# Side-chain changes in a minibinder against a PH domain-containing protein

The target was a Pleckstrin Homology (PH) domain-containing protein from Bacillaceae.

Target sequence: MDWIAIQPYIKVHRKVDGTEQIRLEDKRYLYMYPNKIVSKYHEFSIQDVLDITYKPYGENVGLLYLHTNGGTYSFTVENSPHAFIDAFKARK

Starting binder sequence: MARVYSHAARDDDGYTFVFLVEADGRTTVYIVYADNRRAAERELRRLLREDGIPTRYRLSDFSPR

Backbone model:
């Protein structure tokens, strides 16, 4: 295992079972390697990542934005991802 | 009437919508995952009904920058 930083993120899966709404959380991880950042469904070369930013929207929820040459991808995080962003900035 | 400000961003396998809902002097934040705006607004209206907020609203986009 050779990742240099890790950031948990979530995606809420809603399931409707009759008269009740069920909130299903799918916890996922962003892994930073020396040359890439890897999510559950994507792999981003570090050279293609222009910036990583964070916007809080609630007390324990916000969006991490991965700004890439192919567009911006958002990741819902429960705490400020400062360590992950600092690790990225250390490599620039 | 409520005012809703929306922002959409591509996520890992779909879209994340952030809705800032202003009603009765209060602002409530909703984060909704959907494939498109129509589906996101259907889910938003469901949440608004659950929270007792008017489901008729004026919509504007915003960029979080």
């Amino acid at each position: 295992m050779d990742w240099i930083a890790i950031q948990p993120y979530i995606k809420v899966h809603r399931k409707v079972d009759g008269t009740e709404q069920i909130r299903l959380e799918d916890k996922r991880y962003l892994y930073m390697y020396p040359n890439k950042i890897v999510s559950k469904y994507h792999e981003f070369s570090i050279q293609d990542v222009l910036d990583i930013t964070y916007k809080p929207y609630g007390e324990n929820v916000g969006l991490l934005y991965l700004h890439t040459n192919g567009g911006t991808y958002s990741f819902t995080v429960e705490n400020s991802p400062h360590a992950f962003i600092d690790a990225f900035k250390a490599r620039k | 009437m409520a005012r809703v400000y929306s922002h959409a961003a591509r996520d890992d396998d779909g879209y994340t919508f952030v809705f800032l809902v202003e009603a009765d002097g209060r602002t409530t934040v909703y984060i909704v995952y959907a494939d498109n705006r129509r589906a996101a607004e259907r889910e938003l209206r469901r949440l608004l009904r659950e929270d007792g907020i008017p489901t008729r609203y004026r919509l504007s986009d915003f960029s979080p920058r």

All structures were modelled, and whether a change strengthened, weakened or maintained binding was decided by computation, not by experiment.

Variant 1. The first change put phenylalanine in place of Arg10, on the binder's first strand. The arginine had packed against target Tyr73, while its backbone hydrogen-bonded to target Ser74. The variant ranked worse than the starting design, which remained the current lead. Phe10 still reached Tyr73 and Ser74 and added target Gly71 and Thr72, but the binder shifted, and its Asp13 lost packing against target Lys11 and Tyr41. Accommodating the ring may have cost more elsewhere than it gained locally.

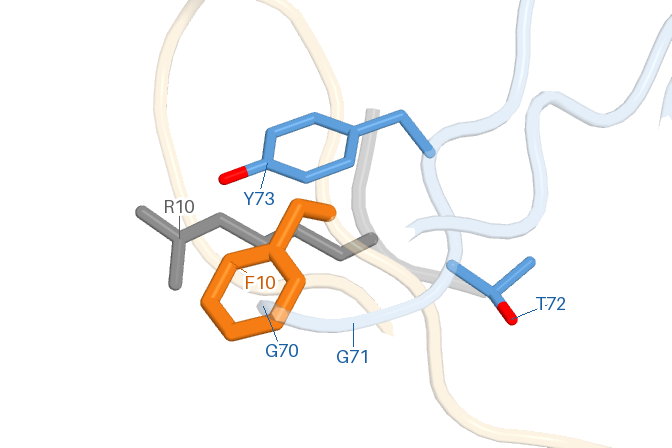
Phenylalanine (orange) in place of binder Arg10 (gray), with target Gly70, Gly71, Thr72 and Tyr73 in blue. Only one of the repeated predictions is pictured each time, with dashes for its possible hydrogen bonds; some don't hold up in repeat predictions, and the text doesn't count them.

Variant 2. Alanine went in place of Ile31, a residue on the binder's third strand that rested against target Val61. Predicted affinity decreased sharply, and the isoleucine was kept. The binder could no longer be placed on the target with confidence. A lone methyl group probably left too much of this hydrophobic contact unfilled.

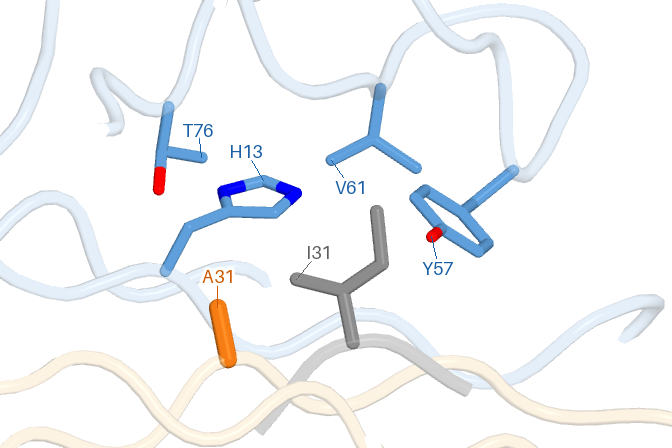
Alanine in place of binder Ile31, with target His13, Tyr57, Val61 and Thr76.

Variant 3. Next came phenylalanine in place of Asp12, in the loop after the binder's first strand. On the target, this aspartate formed a salt bridge with Arg28, hydrogen-bonded to Tyr9 and Ser39, and packed against Tyr9, Tyr41 and Phe75, while its backbone bonded to His42. The change was predicted to weaken binding greatly and was dropped. No reliable complex emerged, plausibly because a bulky, uncharged ring could replace neither the salt bridge nor the side-chain hydrogen bonds.

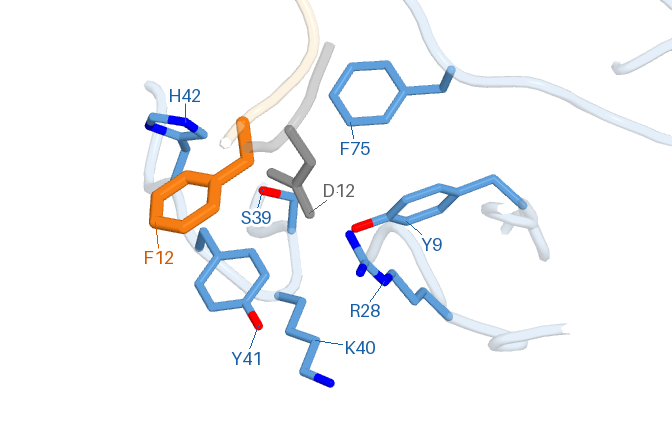
Phenylalanine in place of binder Asp12, overlaid on the earlier pose, with target Tyr9, Arg28, Ser39 and Tyr41.

Variant 4. This variant carried leucine in place of binder Asp12, whose carboxylate engaged target Tyr9, Arg28 and Ser39. It ranked far worse, leaving the current lead unchanged, and its position on the target was uncertain. Leucine branches at the same carbon as aspartate but is nonpolar, which suggested that a roughly similar shape was insufficient despite the aromatic surroundings.

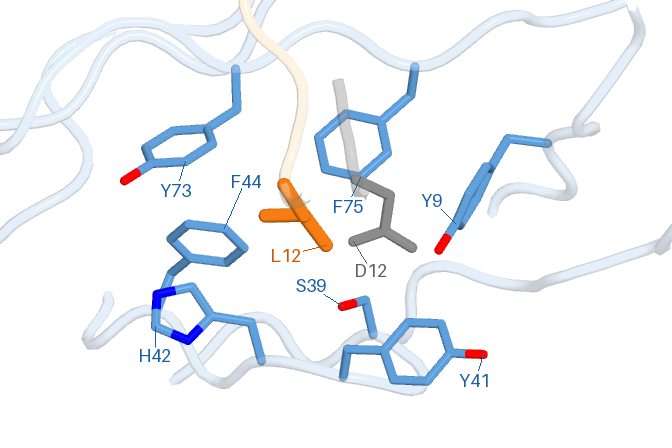
Leucine in place of binder Asp12, with target Tyr9, Ser39, Tyr41, His42 and Phe75.

Variant 5. On the binder's fourth strand, glycine was tried in place of Phe62, which lay against target Tyr57. The change was expected to reduce affinity and was not kept. Gly62 made no lasting contact with the target. Binder His7 gained a hydrogen bond to Tyr57, but binder Pro64 came away from target Tyr65. Lost aromatic packing was the likely cost, perhaps compounded by glycine loosening the strand.

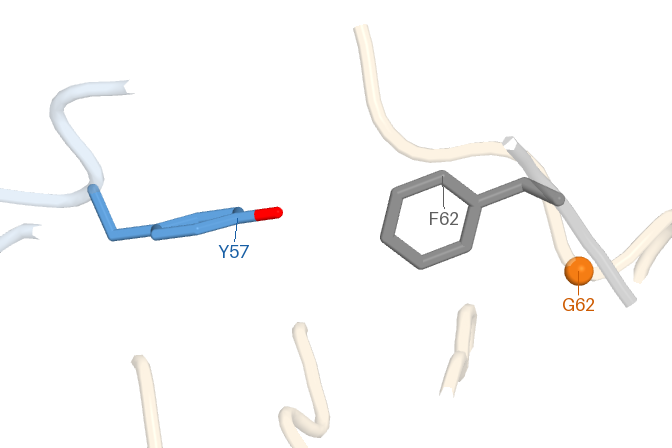
Glycine in place of binder Phe62, with target Tyr57.

Variant 6. Proline went in place of binder Arg10, which leaned on target Tyr73 and paired its backbone with target Ser74. Predicted affinity was about the same, so the current lead stayed. Pro10 gave up the Tyr73 packing but preserved the backbone bonding to Ser74. The arginine side chain therefore seemed dispensable, and the earlier setback with phenylalanine more likely came from adding the ring.

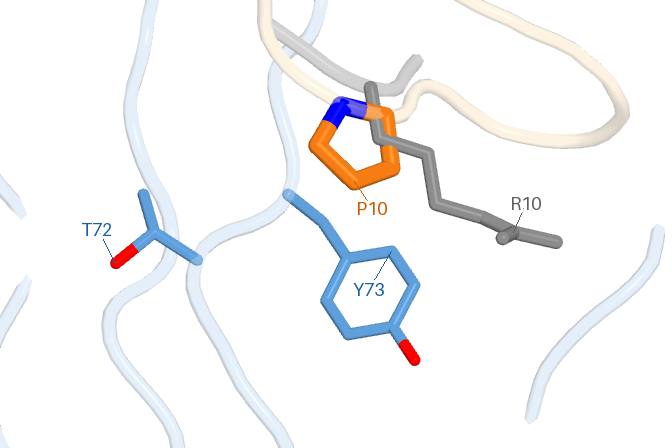
Proline in place of binder Arg10, with target Thr72 and Tyr73.

Variant 7. Here the binder had asparagine in place of Asp12, the partner of target Arg28, Tyr9 and Ser39. Predicted affinity decreased steeply, and the change was discarded. The modelling gave no trustworthy bound arrangement. Because asparagine is nearly the same size as aspartate and can still form hydrogen bonds, the result pointed to a need for the charged carboxylate itself.

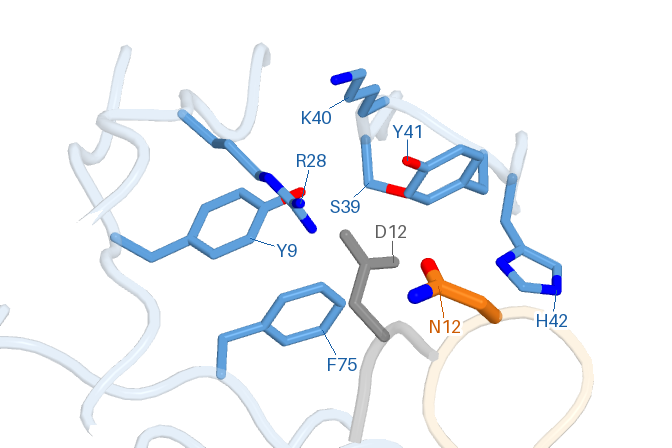
Asparagine in place of binder Asp12, with target Tyr9, Arg28, Ser39 and His42.

Variant 8. The next change was tryptophan in place of Ile31, the binder's contact with target Val61. This variant ranked far worse and was set aside. It had no dependable pose, perhaps because the indole ring was too large for the space. Together with the alanine result, this suggested a site suited to a medium-sized hydrophobic side chain.

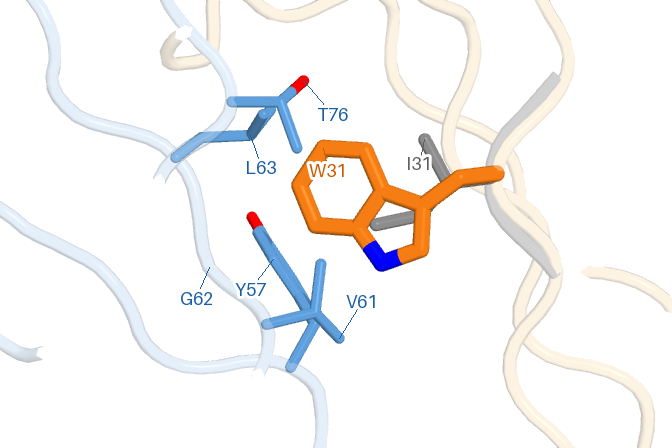
Tryptophan in place of binder Ile31, overlaid on the earlier pose, with target Tyr57, Val61, Leu63 and Thr76.

Variant 9. Serine was put in place of His7, which hydrogen-bonded from the binder's first strand to target Tyr65. Binding was predicted to be essentially unchanged, and the histidine stayed. Ser7 found no steady partner. Elsewhere, binder Thr28 and Val29 picked up target Lys15 and Val16, while binder Ile31 left target Val61 and binder Glu43 lost its salt bridge to target Arg14. These gains and losses may have cancelled out.

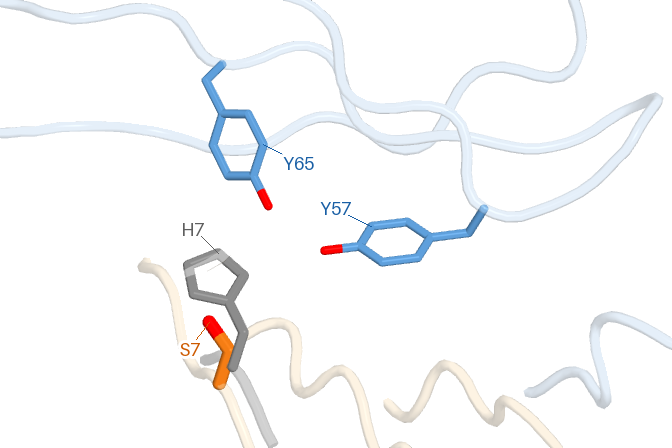
Serine in place of binder His7, with target Tyr57 and Tyr65.

Variant 10. On the binder's second strand, phenylalanine went in place of Thr16, which touched target Leu63. The variant ranked about level with the current lead and was not adopted. Phe16 packed against both Leu63 and Ser74 of the target, but among other rearrangements, binder Asp12 lost its salt bridge to target Arg28. The extra packing may have been offset by this disturbance of the loop.

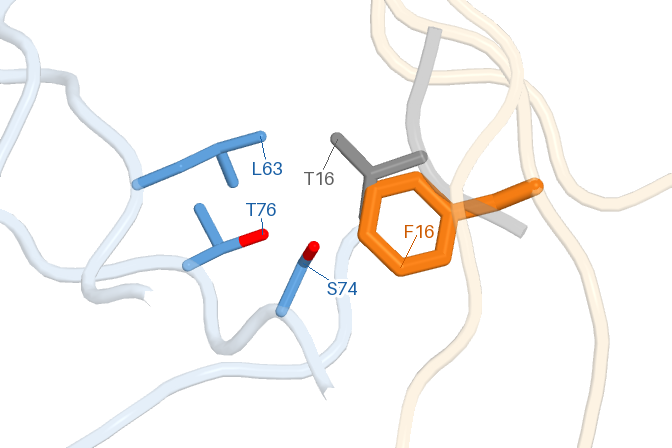
Phenylalanine in place of binder Thr16, with target Leu63, Ser74 and Thr76.

Variant 11. This variant had lysine in place of Asp13, a binder loop residue that formed salt bridges with target Lys11 and Arg28 and packed against target Lys11 and Tyr41. The change was predicted to weaken binding and was rejected. Lys13 retained only the Tyr41 contact, and neighboring binder Asp11 also lost its salt bridge to Lys11. A positive side chain was probably repelled by this basic patch of the target.

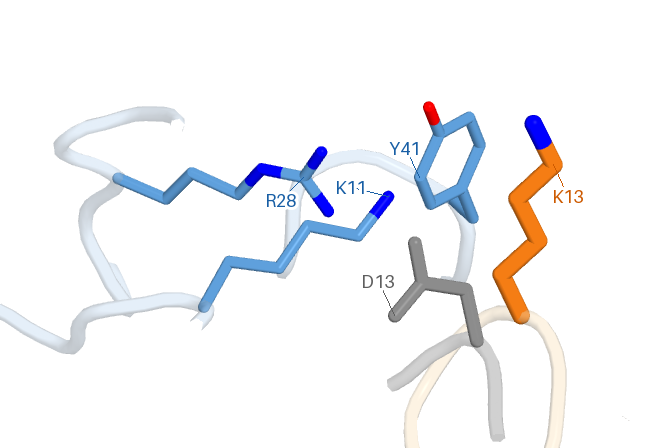
Lysine in place of binder Asp13, with target Lys11, Arg28 and Tyr41.

Variant 12. Arginine was tried in place of binder Asp12, which sat among target Tyr9, Tyr41 and Phe75 and paired with target Arg28. A large reduction in affinity was expected, so the aspartate remained. No convincing binding mode was found. Arginine would presumably have crowded the site and brought a like charge close to Arg28, although merely losing the carboxylate could have explained the result.

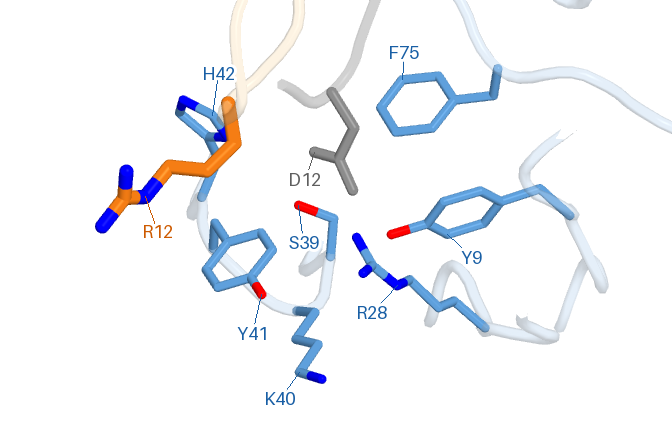
Arginine in place of binder Asp12, with target Tyr9, Arg28, Tyr41 and Phe75.

Variant 13. In the same binder loop, glutamine went in place of Asp11, which packed against target Lys11 and formed a salt bridge with it. The variant ranked worse, and the current lead held. Gln11 hydrogen-bonded to target Thr76 and the backbone of target Ile10, and it touched target Ser74. However, the binder moved, breaking the bond from its Asp12 to target Ser39 and the bridge from its Asp13 to target Arg28. The new neutral contacts apparently did not repay the disruption of the charged ones.

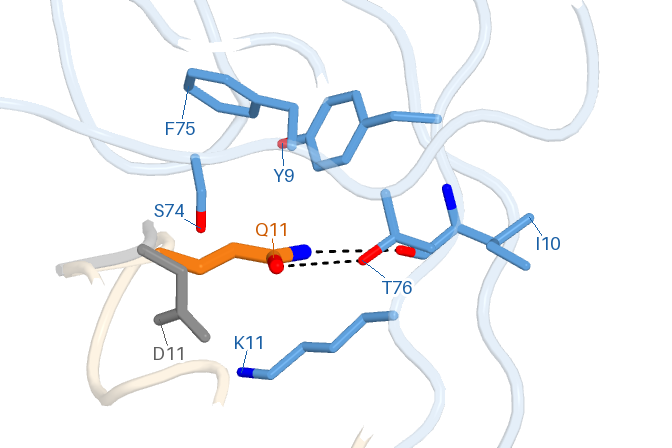
Glutamine in place of binder Asp11, with target Ile10, Lys11, Ser74 and Thr76.

Variant 14. Near the binder's C-terminus, valine was put in place of Pro64, which rested on target Tyr65. Predicted affinity hardly moved, and the proline was retained. Val64 rested on the same tyrosine, suggesting that either compact nonpolar residue could supply this contact.

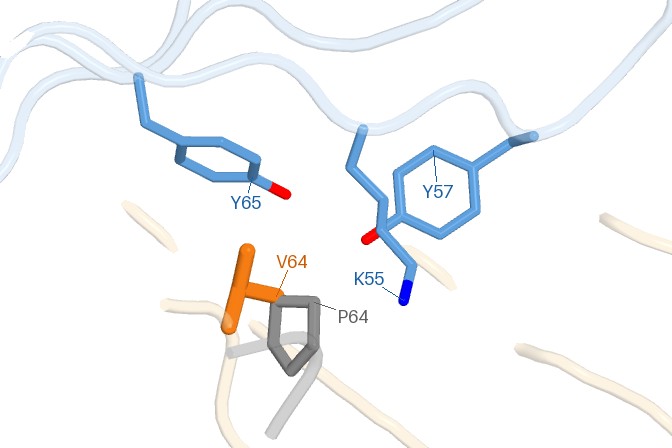
Valine in place of binder Pro64, with target Lys55, Tyr57 and Tyr65.

Variant 15. Two binder changes came together: serine in place of Ala9 on the first strand, and leucine in place of Arg46 on the helix. Ala9 had only grazed target Tyr65 and Ser74, while Arg46 had packed against target Gln21 and lain near target Arg14. The pair was expected to enhance affinity, and this variant became the current lead. Ser9 formed a hydrogen bond to Ser74, and Leu46 made only light contact with Gln21. The gain could have come from the new bond, from relieving repulsion between the arginines, or from both, since neither change was tested alone.

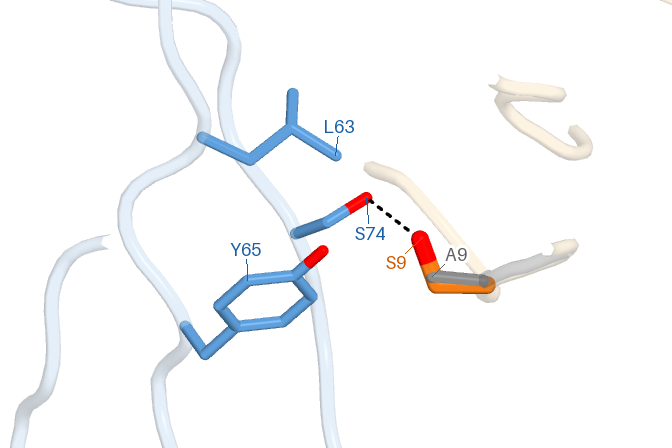
Serine in place of binder Ala9, with target Leu63, Tyr65 and Ser74.

Variant 16. The current lead then received isoleucine in place of Asp12 and valine in place of Ile31. The aspartate had paired with target Arg28 and hydrogen-bonded to target Tyr9, Ser39 and His42, while Ile31 had contacted target Val61. The combination ranked far worse, and neither change was carried forward. The complex could not be modelled confidently. Earlier variants made the loss of Asp12 the likelier cause, but the effect of valine could not be separated from it.

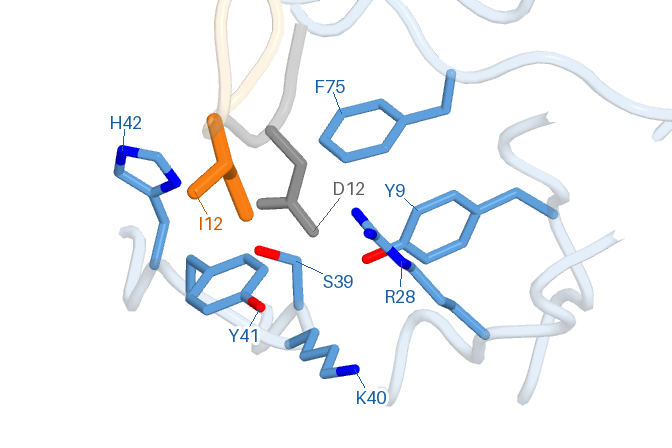
Isoleucine in place of binder Asp12, overlaid on the earlier pose, with target Tyr9, Arg28, Ser39 and His42.

Variant 17. Valine in place of binder Pro64 was tried again, now in a design where the proline lay against target Lys55. The variant ranked about the same as the current lead and did not replace it. Val64 settled against target Tyr65, and binder Asp12 lost a hydrogen bond to target His42. As before, this position near the chain's end seemed to have little preference between the two residues.

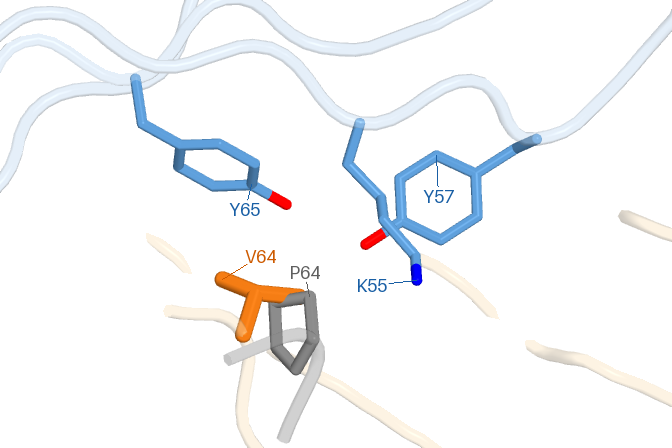
Valine in place of binder Pro64, shown alongside target Lys55, Tyr57 and Tyr65.

Variant 18. On the binder's third strand, histidine went in place of Tyr33, which packed against target Lys11 and Val12 and hydrogen-bonded to target Thr76. Predicted affinity increased, making this variant the current lead. His33 preserved those interactions, added packing against Thr76 and formed a hydrogen bond to the backbone of Val12. Binder Asp12 also gained a bond to the backbone of target Tyr41, though binder Asp13 and Pro64 lost some packing. The smaller ring probably fitted more closely, with its nitrogens well placed for hydrogen bonding.

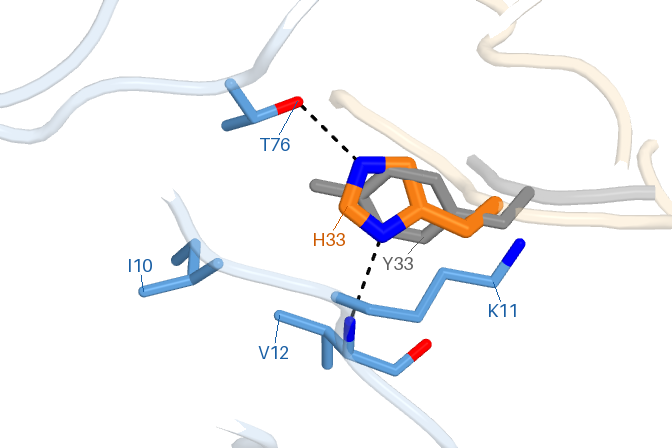
Histidine in place of binder Tyr33, with target Ile10, Lys11, Val12 and Thr76.

Variant 19. Isoleucine was put in place of binder Asp12, this time as a single change. By now the aspartate bonded to the backbone of target Lys40 and Tyr41, in addition to its contacts with target Tyr9, Arg28, Ser39, His42 and Phe75. The change was predicted to weaken binding severely and was dropped. No credible pose remained, so the improvements elsewhere apparently could not compensate for the missing carboxylate.

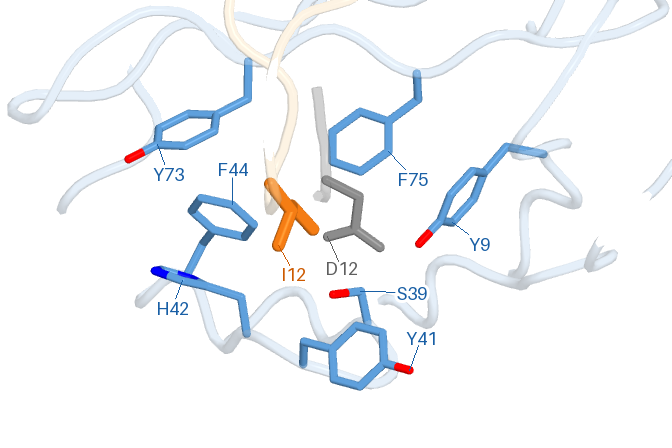
Isoleucine in place of binder Asp12, with target Tyr9, Ser39, Tyr41, His42 and Phe75.

The best design overall was variant 18, which carried serine in place of Ala9, histidine in place of Tyr33 and leucine in place of Arg46. It ranked far better than the starting design, and its interface was predicted with confidence.

Final binder sequence: MARVYSHASRDDDGYTFVFLVEADGRTTVYIVHADNRRAAERELRLLLREDGIPTRYRLSDFSPR

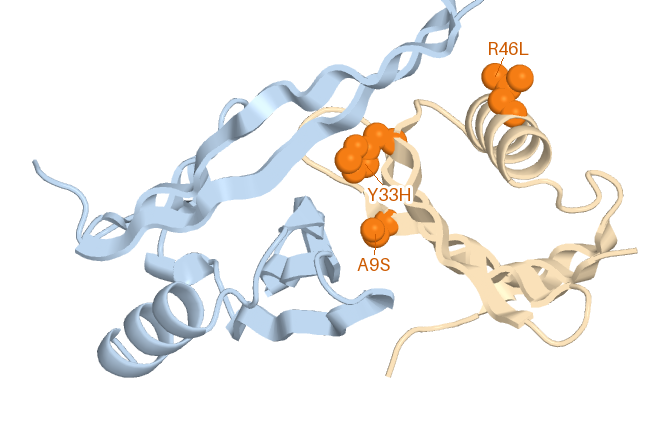
The final complex, with the target in pale blue, the binder in pale orange and the side chains that differ from the start as orange spheres.

Above all, the predictions favored an acidic binder loop facing target Lys11 and Arg28. Its anchor was Asp12, whose carboxylate combined a salt bridge with hydrogen bonds in aromatic surroundings. Every replacement tried there ranked far worse, even asparagine. Aspartate was also preferred over glutamine at binder position 11 and over lysine at position 13, so neutralizing or reversing the loop's charges was the clearest thing to avoid.

Along the binder's strands, the predictions favored packing matched to the available space. Isoleucine at position 31 suited target Val61, where both a much smaller and a much larger side chain fared badly. Phenylalanine at position 62 was worth keeping against target Tyr57, and histidine at position 33 improved on tyrosine beside target Val12 and Thr76. A small hydrogen-bonding residue at position 9, facing target Ser74, and an uncharged one at position 46, near target Arg14, were favored as a pair.

Binder position 10 appeared to serve mainly through its backbone pairing with target Ser74, and it accepted proline, whereas phenylalanine ranked worse. Positions 7, 16 and 64 tolerated the changes tried without benefiting from them. Across the interface, the predictions favored new contacts that left the acidic loop's salt bridges and the binder's overall placement intact.